A protein surface built from strands and loops poses a problem of mixed chemistry. Greasy side chains sit beside amides and charges, so a binder has to cover the former without burying the latter unpaired. Here the target is a DUF5680 domain-containing protein from Yersiniaceae (the sequence may be a single domain of it), and the binder is a nanobody.

Target sequence: MDNHQLAQFIVAAKKATYASQDDNFSQRPLLPGSKYLTFEKPPFFYCDTYFGMSNFAGQEVVYYQDIPIWSMCYRGGVISAENTHNIYVFLRKALMSVPLFAPFRGIPFLCEGELQYLNKYVGDIENFSGEEYINQNADLVYRLTYIGGLLS

Starting nanobody: QVQLVESGGGSVQAGGSLRLSCAASGYNFSLLFIGWFRQAPGKEREGVAALFAESGVTYYADSVKGRFTVSLDNAKNTVYLQMNSLKPEDTALYYCAAYIEYQEPPSLPTLKIYWGQGTQVTVSA

Backbone model:
Amino acid sequence: MDNHQLAQFIVAAKKATYASQDDNFSQRPLLPGSKYLTFEKPPFFYCDTYFGMSNFAGQEVVYYQDIPIWSMCYRGGVISAENTHNIYVFLRKALMSVPLFAPFRGIPFLCEGELQYLNKYVGDIENFSGEEYINQNADLVYRLTYIGGLLS
Amino acid sequence: QVQLVESGGGSVQAGGSLRLSCAASGYNFSLLFIGWFRQAPGKEREGVAALFAESGVTYYADSVKGRFTVSLDNAKNTVYLQMNSLKPEDTALYYCAAYIEYQEPPSLPTLKIYWGQGTQVTVSA
Repeated sequence: MDNHQLAQFIVAAKKATYASQDDNFSQRPLLPGSKYLTFEKPPFFYCDTYFGMSNFAGQEVVYYQDIPIWSMCYRGGVISAENTHNIYVFLRKALMSVPLFAPFRGIPFLCEGELQYLNKYVGDIENFSGEEYINQNADLVYRLTYIGGLLS
Repeated sequence: QVQLVESGGGSVQAGGSLRLSCAASGYNFSLLFIGWFRQAPGKEREGVAALFAESGVTYYADSVKGRFTVSLDNAKNTVYLQMNSLKPEDTALYYCAAYIEYQEPPSLPTLKIYWGQGTQVTVSA
């Protein structure tokens, strides 16, 4: 298994789970009050466990042959309740454009109407951290921080 | 006080070139992102080209890919937009925008976006 194969799998998993409106997820919560999303393409398995809705926190884990090999933790949400629906619709568009070279969140920059998405990170698939933002005109309306990398 | 000053706009014929400049000054914190946006009459403002200061990662709108090039002089905090093969549909008021992180420990960082005044680009058929 190499980092290119891992990146390809992560991109597929994120497109299948993050941007889908259909409920094809596992309904068994791992922890009380959590939501649990999975995607499988053997020998790879992906899961995402998170809490909250408009403000949320969670962790993604990738397994190879049943051994955890990669993880990303995240914390984020909207800054105010105003326009929450449109913010998350726009966020999904950015996340559907997740790049293979940085398969953490969305495309580095996306602009549509009054909304702008930015994704800033340091590092690579082995060890990374970053932040993503959505602005409406000049106002910051959404922020998320993430960190992750290979496990050993 | 953060100031953004655009320059280099003007009138050109289709197929021509222009180079826009945006100089950022007056801040004590890290520049996160700087980029170009445009607004044509009766349309919403759209992102054109952008650059992340630390990573050097660039972005281009599909309508300008291959024709426009963004670059940054970090020492002068100036971003440039080289616009080649201009088309009448590129006619717009062009703005630069800078996203600046402010950090006052122990507080979490804050993010501010600053806009320039805009510079007009007019492309005649």

Structures and outcomes alike are computed, not measured: each substitution's effect is inferred from a model of the complex. Residues are numbered sequentially along each chain, not by an antibody scheme. Each trial is made on the best design so far and compared with it. At the outset, the nanobody cannot be placed on the target with confidence.

Trial 1. Does L111V, in CDR3, help or harm binding?

Result: It helps, by prediction, and is carried forward. The nanobody now takes a defined position, with its Val111 against the target's Tyr133 and that residue's backbone hydrogen-bonded to the target's Asn135. Valine is shorter than leucine and favors an extended backbone, which may suit lying alongside a strand, though there are no reliable earlier contacts to compare.

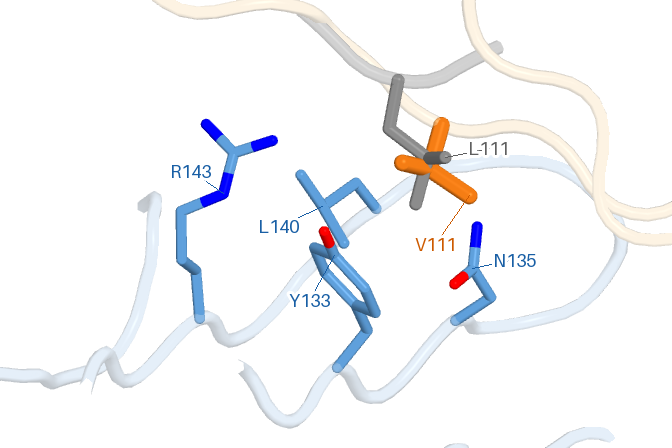
L111V near the target's Tyr133 and Asn135, with the old side chain gray, the new one orange and target residues blue. Each close-up shows one of several predicted models, with close polar atoms joined by dashes; some don't hold up in repeat predictions, and the text doesn't count them.

Trial 2. Would S55I, in CDR2, make a stronger or a weaker candidate?

Result: Weaker, the model suggests. The binder's Ser55 has no consistent partner, whereas isoleucine reaches the target's Tyr121, and the binder's Glu101 gains a salt bridge to the target's Lys120. However, the binder's Phe52 loses contact with the target's Pro108, Leu118 and Asn119. The new contacts seem a poor exchange for a well-seated aromatic ring.

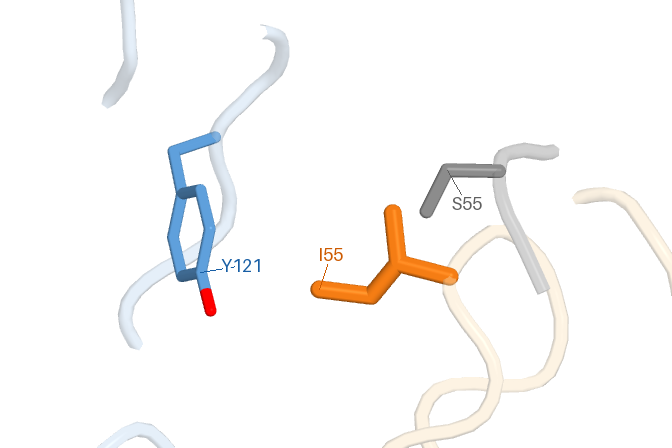
S55I beside the target's Tyr121.

Trial 3. Is F33V/Y99I, spanning CDR1 and CDR3, worse at binding than the best design so far?

Result: Yes, far worse in the prediction. The binder's Phe33 normally rests on the target's Phe109 and Leu118, and its Tyr99 also meets that leucine. With both rings replaced by smaller, branched side chains, the complex becomes uncertain. This trial alone cannot say which loss matters.

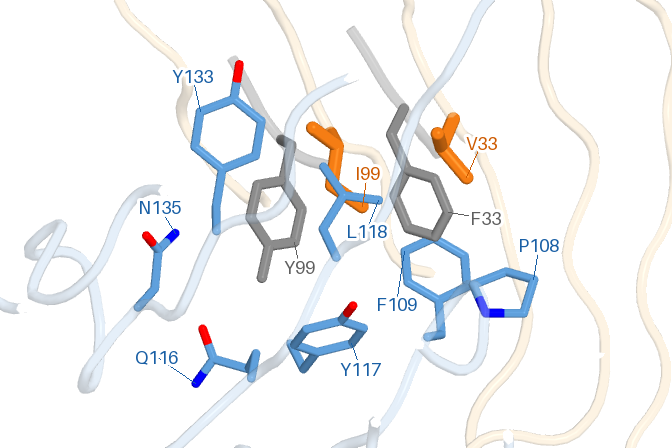
F33V/Y99I near the target's Phe109, Gln116 and Leu118.

Trial 4. Does Y59R/Y99V, in CDR2 and CDR3, help or harm?

Result: It is predicted to do great harm. The binder's Tyr59 covers a nonpolar patch formed by the target's Phe101, Ile107, Pro108 and Phe109. Arginine brings a charge to that patch just as valine removes the ring from binder position 99, and no dependable arrangement remains. Either change could be responsible.

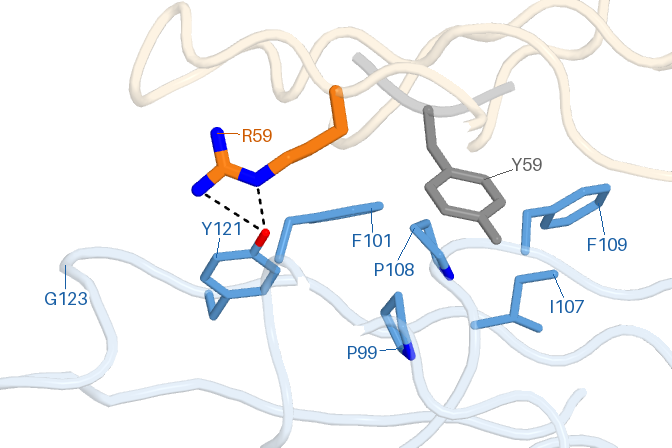
Y59R near the target's Phe101, Ile107, Pro108 and Phe109.

Trial 5. Would A50V/Y99V, also in CDR2 and CDR3, be a stronger or a weaker candidate?

Result: Weaker, as modelled. The binder's small Ala50 touches the target's Phe109, where valine might crowd the fit. But the binder also gives up Tyr99 and its contact with the target's Leu118, so the unsettled complex that follows cannot be blamed on crowding.

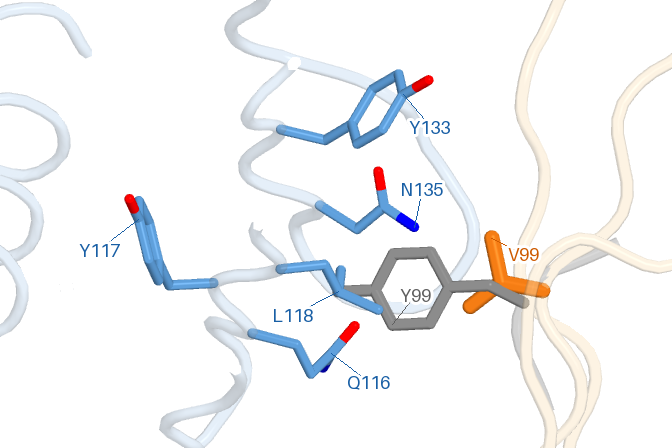
Y99V near the target's Gln116, Tyr117 and Leu118.

Trial 6. Is Y99I on its own worse at binding than the best design so far?

Result: Yes, it is computed to be much worse. Isoleucine is greasy enough to partner the target's Leu118, yet the model can no longer position the binder reliably. Tyrosine's reach, flat ring or hydroxyl may be what counts. This substitution is enough to account for trial 3.

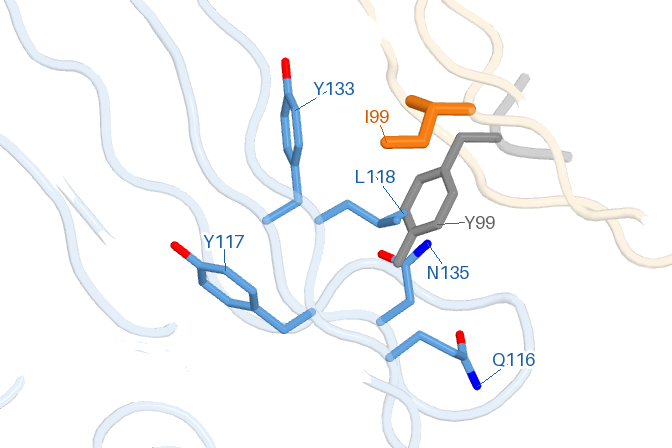
Y99I near the target's Tyr117, Leu118 and Asn135.

Trial 7. Does L32K, in CDR1, help or harm?

Result: It harms predicted binding. The binder's Leu32 lies against the target's Lys120 and Tyr133, and with lysine there the placement turns doubtful. Leucine can nestle along the hydrocarbon stem of a lysine, whereas a second positive charge would probably be repelled by its tip.

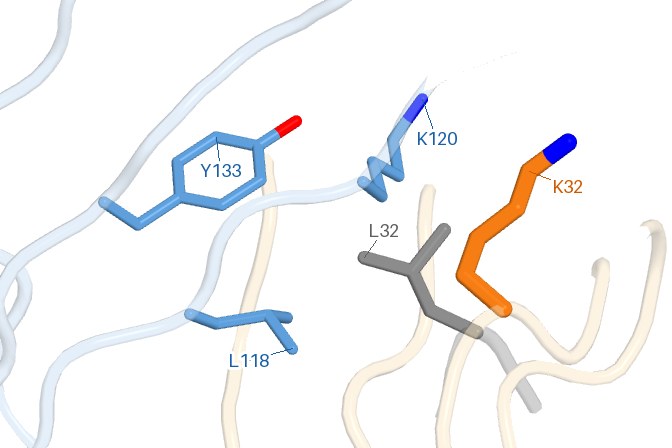
L32K near the target's Leu118, Lys120 and Tyr133.

Trial 8. Would Y99V alone make a stronger or a weaker candidate?

Result: Much weaker, by the model's estimate. Valine is shorter still than isoleucine, and again the binder has no clear seat on the target's Leu118. Trials 4 and 5 therefore say little against Y59R or A50V. The contacts do not explain why the drop is milder when A50V is present.

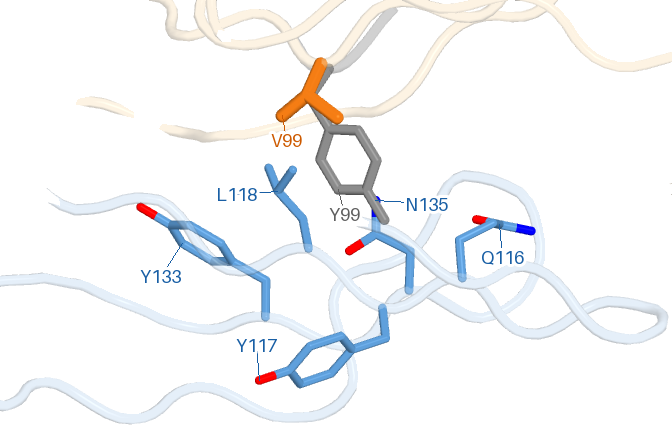
Y99V near the target's Gln116, Leu118 and Asn135.

Trial 9. Is F52V, in CDR2, worse at binding than the best design so far?

Result: Yes, it is expected to be worse. The binder's Phe52 spans the target's Pro108, Leu118, Asn119 and Lys120. Valine is probably too small to bridge from loop to strand, and the complex loses definition. This agrees with trial 2, where the ring loses much of its contact.

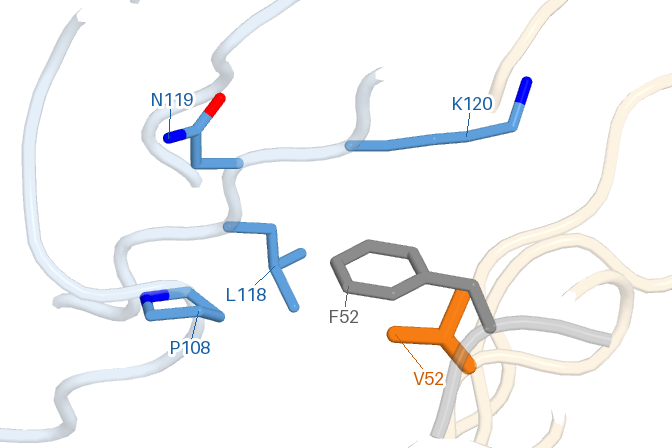
F52V near the target's Pro108, Leu118, Asn119 and Lys120.

Trial 10. Does F33V by itself help or harm?

Result: Neither, really, as far as the prediction goes, and it is not kept. The binder's Val33 still touches the target's Leu118 but lets go of Phe109, which the binder's Tyr99 now reaches, perhaps compensating. The binder's Tyr59 also slips off the target's Phe101. A ring at binder position 33 appears dispensable.

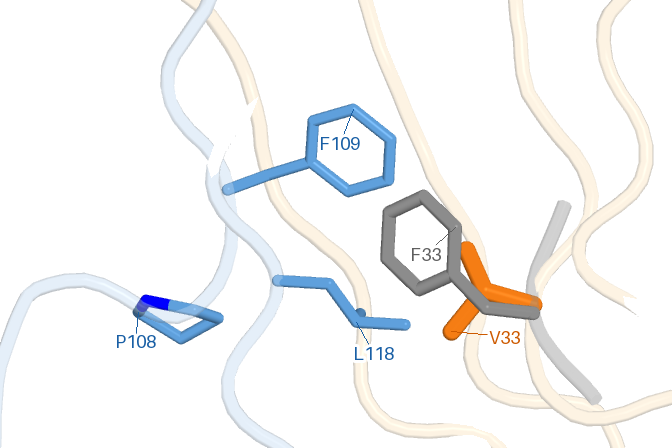
F33V near the target's Pro108, Phe109 and Leu118.

Trial 11. Would Y59R/Y99R be a stronger or a weaker candidate?

Result: Far weaker, the calculation indicates. Both binder tyrosines lie on nonpolar target surface, Tyr59 around Pro108 and Phe109, and Tyr99 on Leu118. With arginines, no convincing complex emerges. Arginine has length, but its charge is costly to bury; the two substitutions' shares cannot be separated.

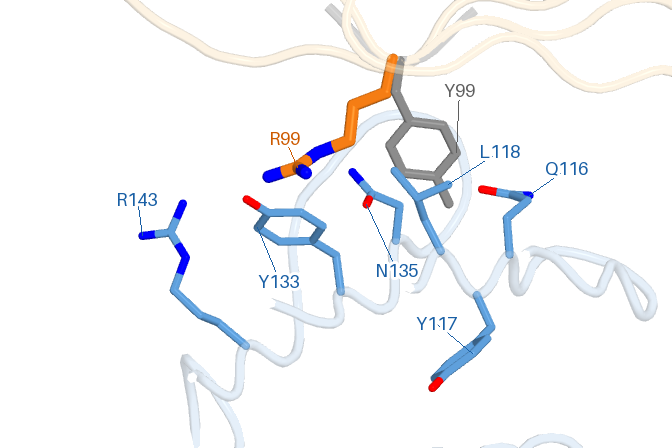
Y99R, with the variant laid onto the earlier design's pose, near the target's Leu118, Asn135 and Arg143.

Trial 12. Is F52V/I113T, in CDR2 and CDR3, worse at binding than the best design so far?

Result: Yes, the model rates it worse. The binder's Ile113 sits against the target's Gln116, Asn135 and Ala138, and threonine offers them less nonpolar surface. The binder's position becomes unclear, but F52V does that unaided, so threonine's own effect is unknown.

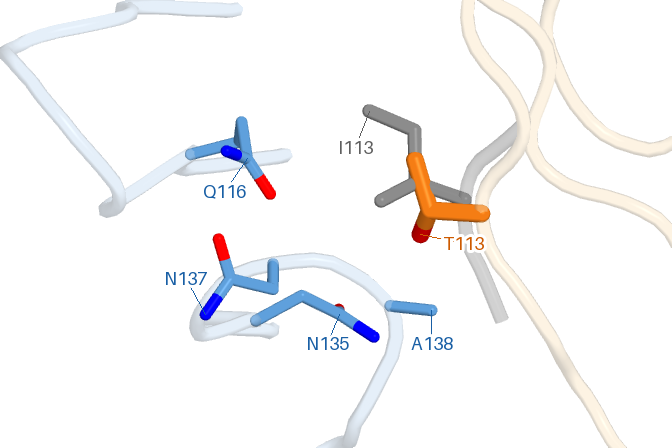
I113T, with the variant laid onto the earlier design's pose, near the target's Gln116, Asn135 and Ala138.

Trial 13. Does Y99L help or harm?

Result: It harms predicted binding severely. Leucine branches farther from the backbone than valine or isoleucine, yet it too leaves the binder without a settled place on the target's Leu118. The trouble thus seems to be the loss of tyrosine itself, more than the shape of its replacement.

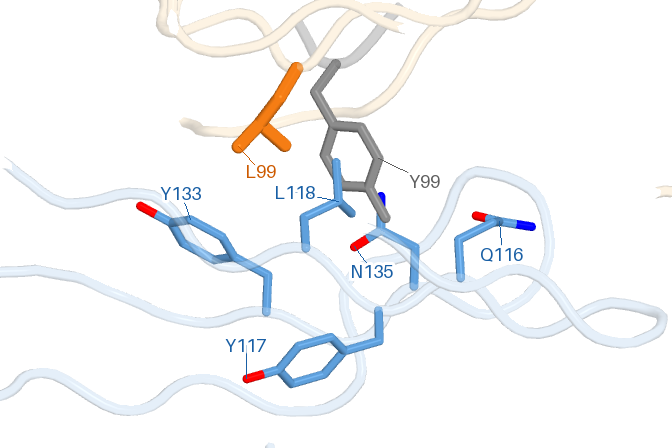
Y99L near the target's Gln116, Leu118 and Tyr133.

Trial 14. Would F33W/K112R, in CDR1 and CDR3, make a stronger or a weaker candidate?

Result: Much stronger, by prediction, and both substitutions are carried forward. The binder's Trp33 meets the target's Phe109 and Leu118 as phenylalanine does, but with a broader ring. Its Arg112 preserves lysine's salt bridge to the target's Asp139 and also touches Ala138.

Elsewhere, the binder's Tyr99 gains contact with the target's Phe109 and Gln116 and a hydrogen bond to Asn135. In the binder's framework, Phe37 and Arg45 leave the target's Cys111, and Glu44 loses a hydrogen bond to the backbone of the target's Gly113. The nanobody appears to settle more closely around its Tyr99, though this trial cannot credit either substitution alone.

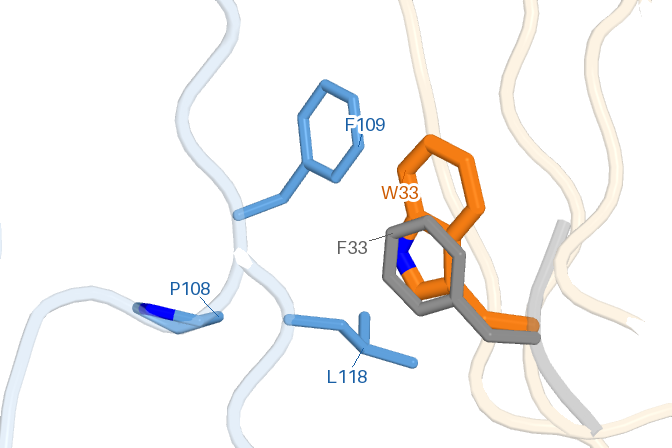
F33W near the target's Pro108, Phe109 and Leu118.

Trial 15. Is I113F, in CDR3, worse at binding than the best design so far?

Result: No, it is predicted to be better, and it is kept. The binder's Ile113 now touches the target's Phe109 and Gln116. Phenylalanine retains these, adds Asn135, and forms a backbone-to-backbone hydrogen bond with the target's Ala138. The binder's Leu32 also reaches the target's Leu118, and its Tyr99 the target's Tyr117. A flat ring can lie against aromatic and amide groups alike, which may explain the closer fit.

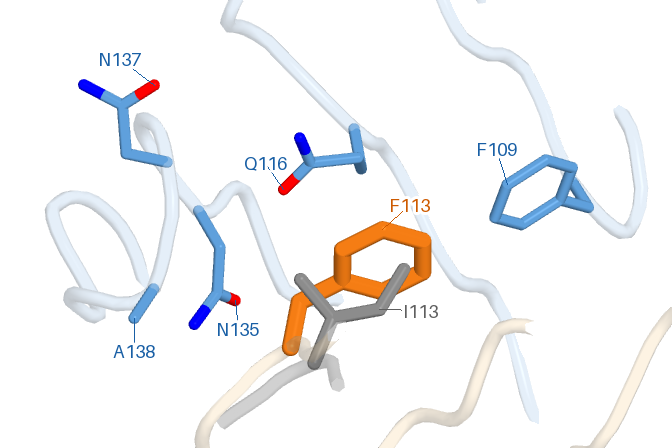
I113F near the target's Phe109, Gln116, Asn135 and Ala138.

Trial 16. Does R112K, which restores the original lysine, help or harm?

Result: Neither; computed binding is about the same, so arginine stays. Lysine keeps both the salt bridge to the target's Asp139 and the contact with Ala138, which the binder's Tyr114 now touches too. Either positive side chain seems to serve. That points to Trp33 as the main source of the gain in trial 14, although this comparison is made with the binder's Phe113 present.

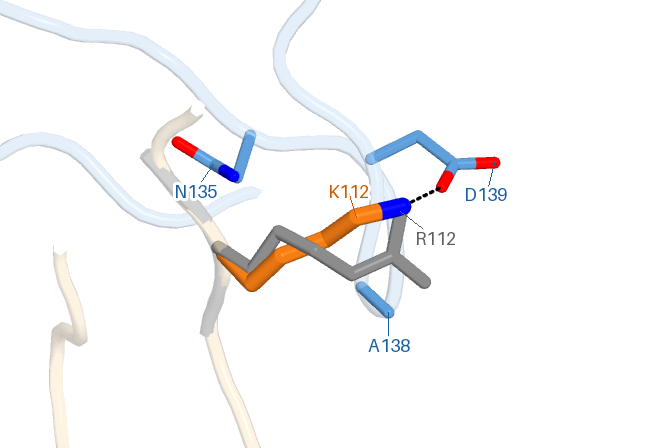
R112K near the target's Asn135, Ala138 and Asp139.

The best design overall carries F33W/L111V/K112R/I113F. It has a confidently modelled interface and is predicted to bind far better than the starting nanobody.

Final sequence: QVQLVESGGGSVQAGGSLRLSCAASGYNFSLLWIGWFRQAPGKEREGVAALFAESGVTYYADSVKGRFTVSLDNAKNTVYLQMNSLKPEDTALYYCAAYIEYQEPPSLPTVRFYWGQGTQVTVSA

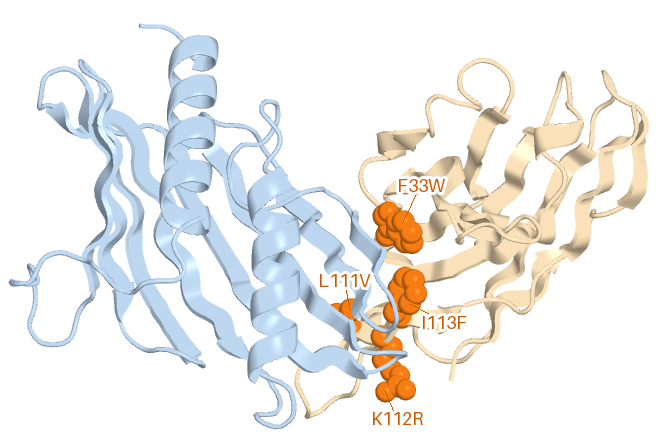
The whole final complex, with the target pale blue, the binder pale orange and side chains that differ from the start as orange spheres.

For this target, the predictions favor aromatic cover over its Phe109 and Leu118. Binder position 99 is the most demanding of those tried: its tyrosine touches both residues and hydrogen-bonds to the target's Asn135 and the backbone of Gln116. Phenylalanine suits binder positions 52 and 113. Position 33 tolerates valine but appears to do best with tryptophan. The binder's Tyr59 on the target's Pro108, and its framework Phe37 and Trp115 on the target's Phe109 and Cys111 respectively, extend the cover, though none is tested alone.

Around this core, the models favor an uncharged, greasy side chain at binder position 32, valine over leucine at 111, and a positive charge at 112 facing the target's Asp139. Backbone hydrogen bonds from the binder's Pro109, Val111 and Phe113 tie CDR3 to the target's Arg143, Asn135 and Ala138. The predictions argue against swapping the binder's Tyr99 for an aliphatic residue, shrinking its Phe52, placing lysine beside the target's Lys120, or gaining an outlying contact at the expense of central ones.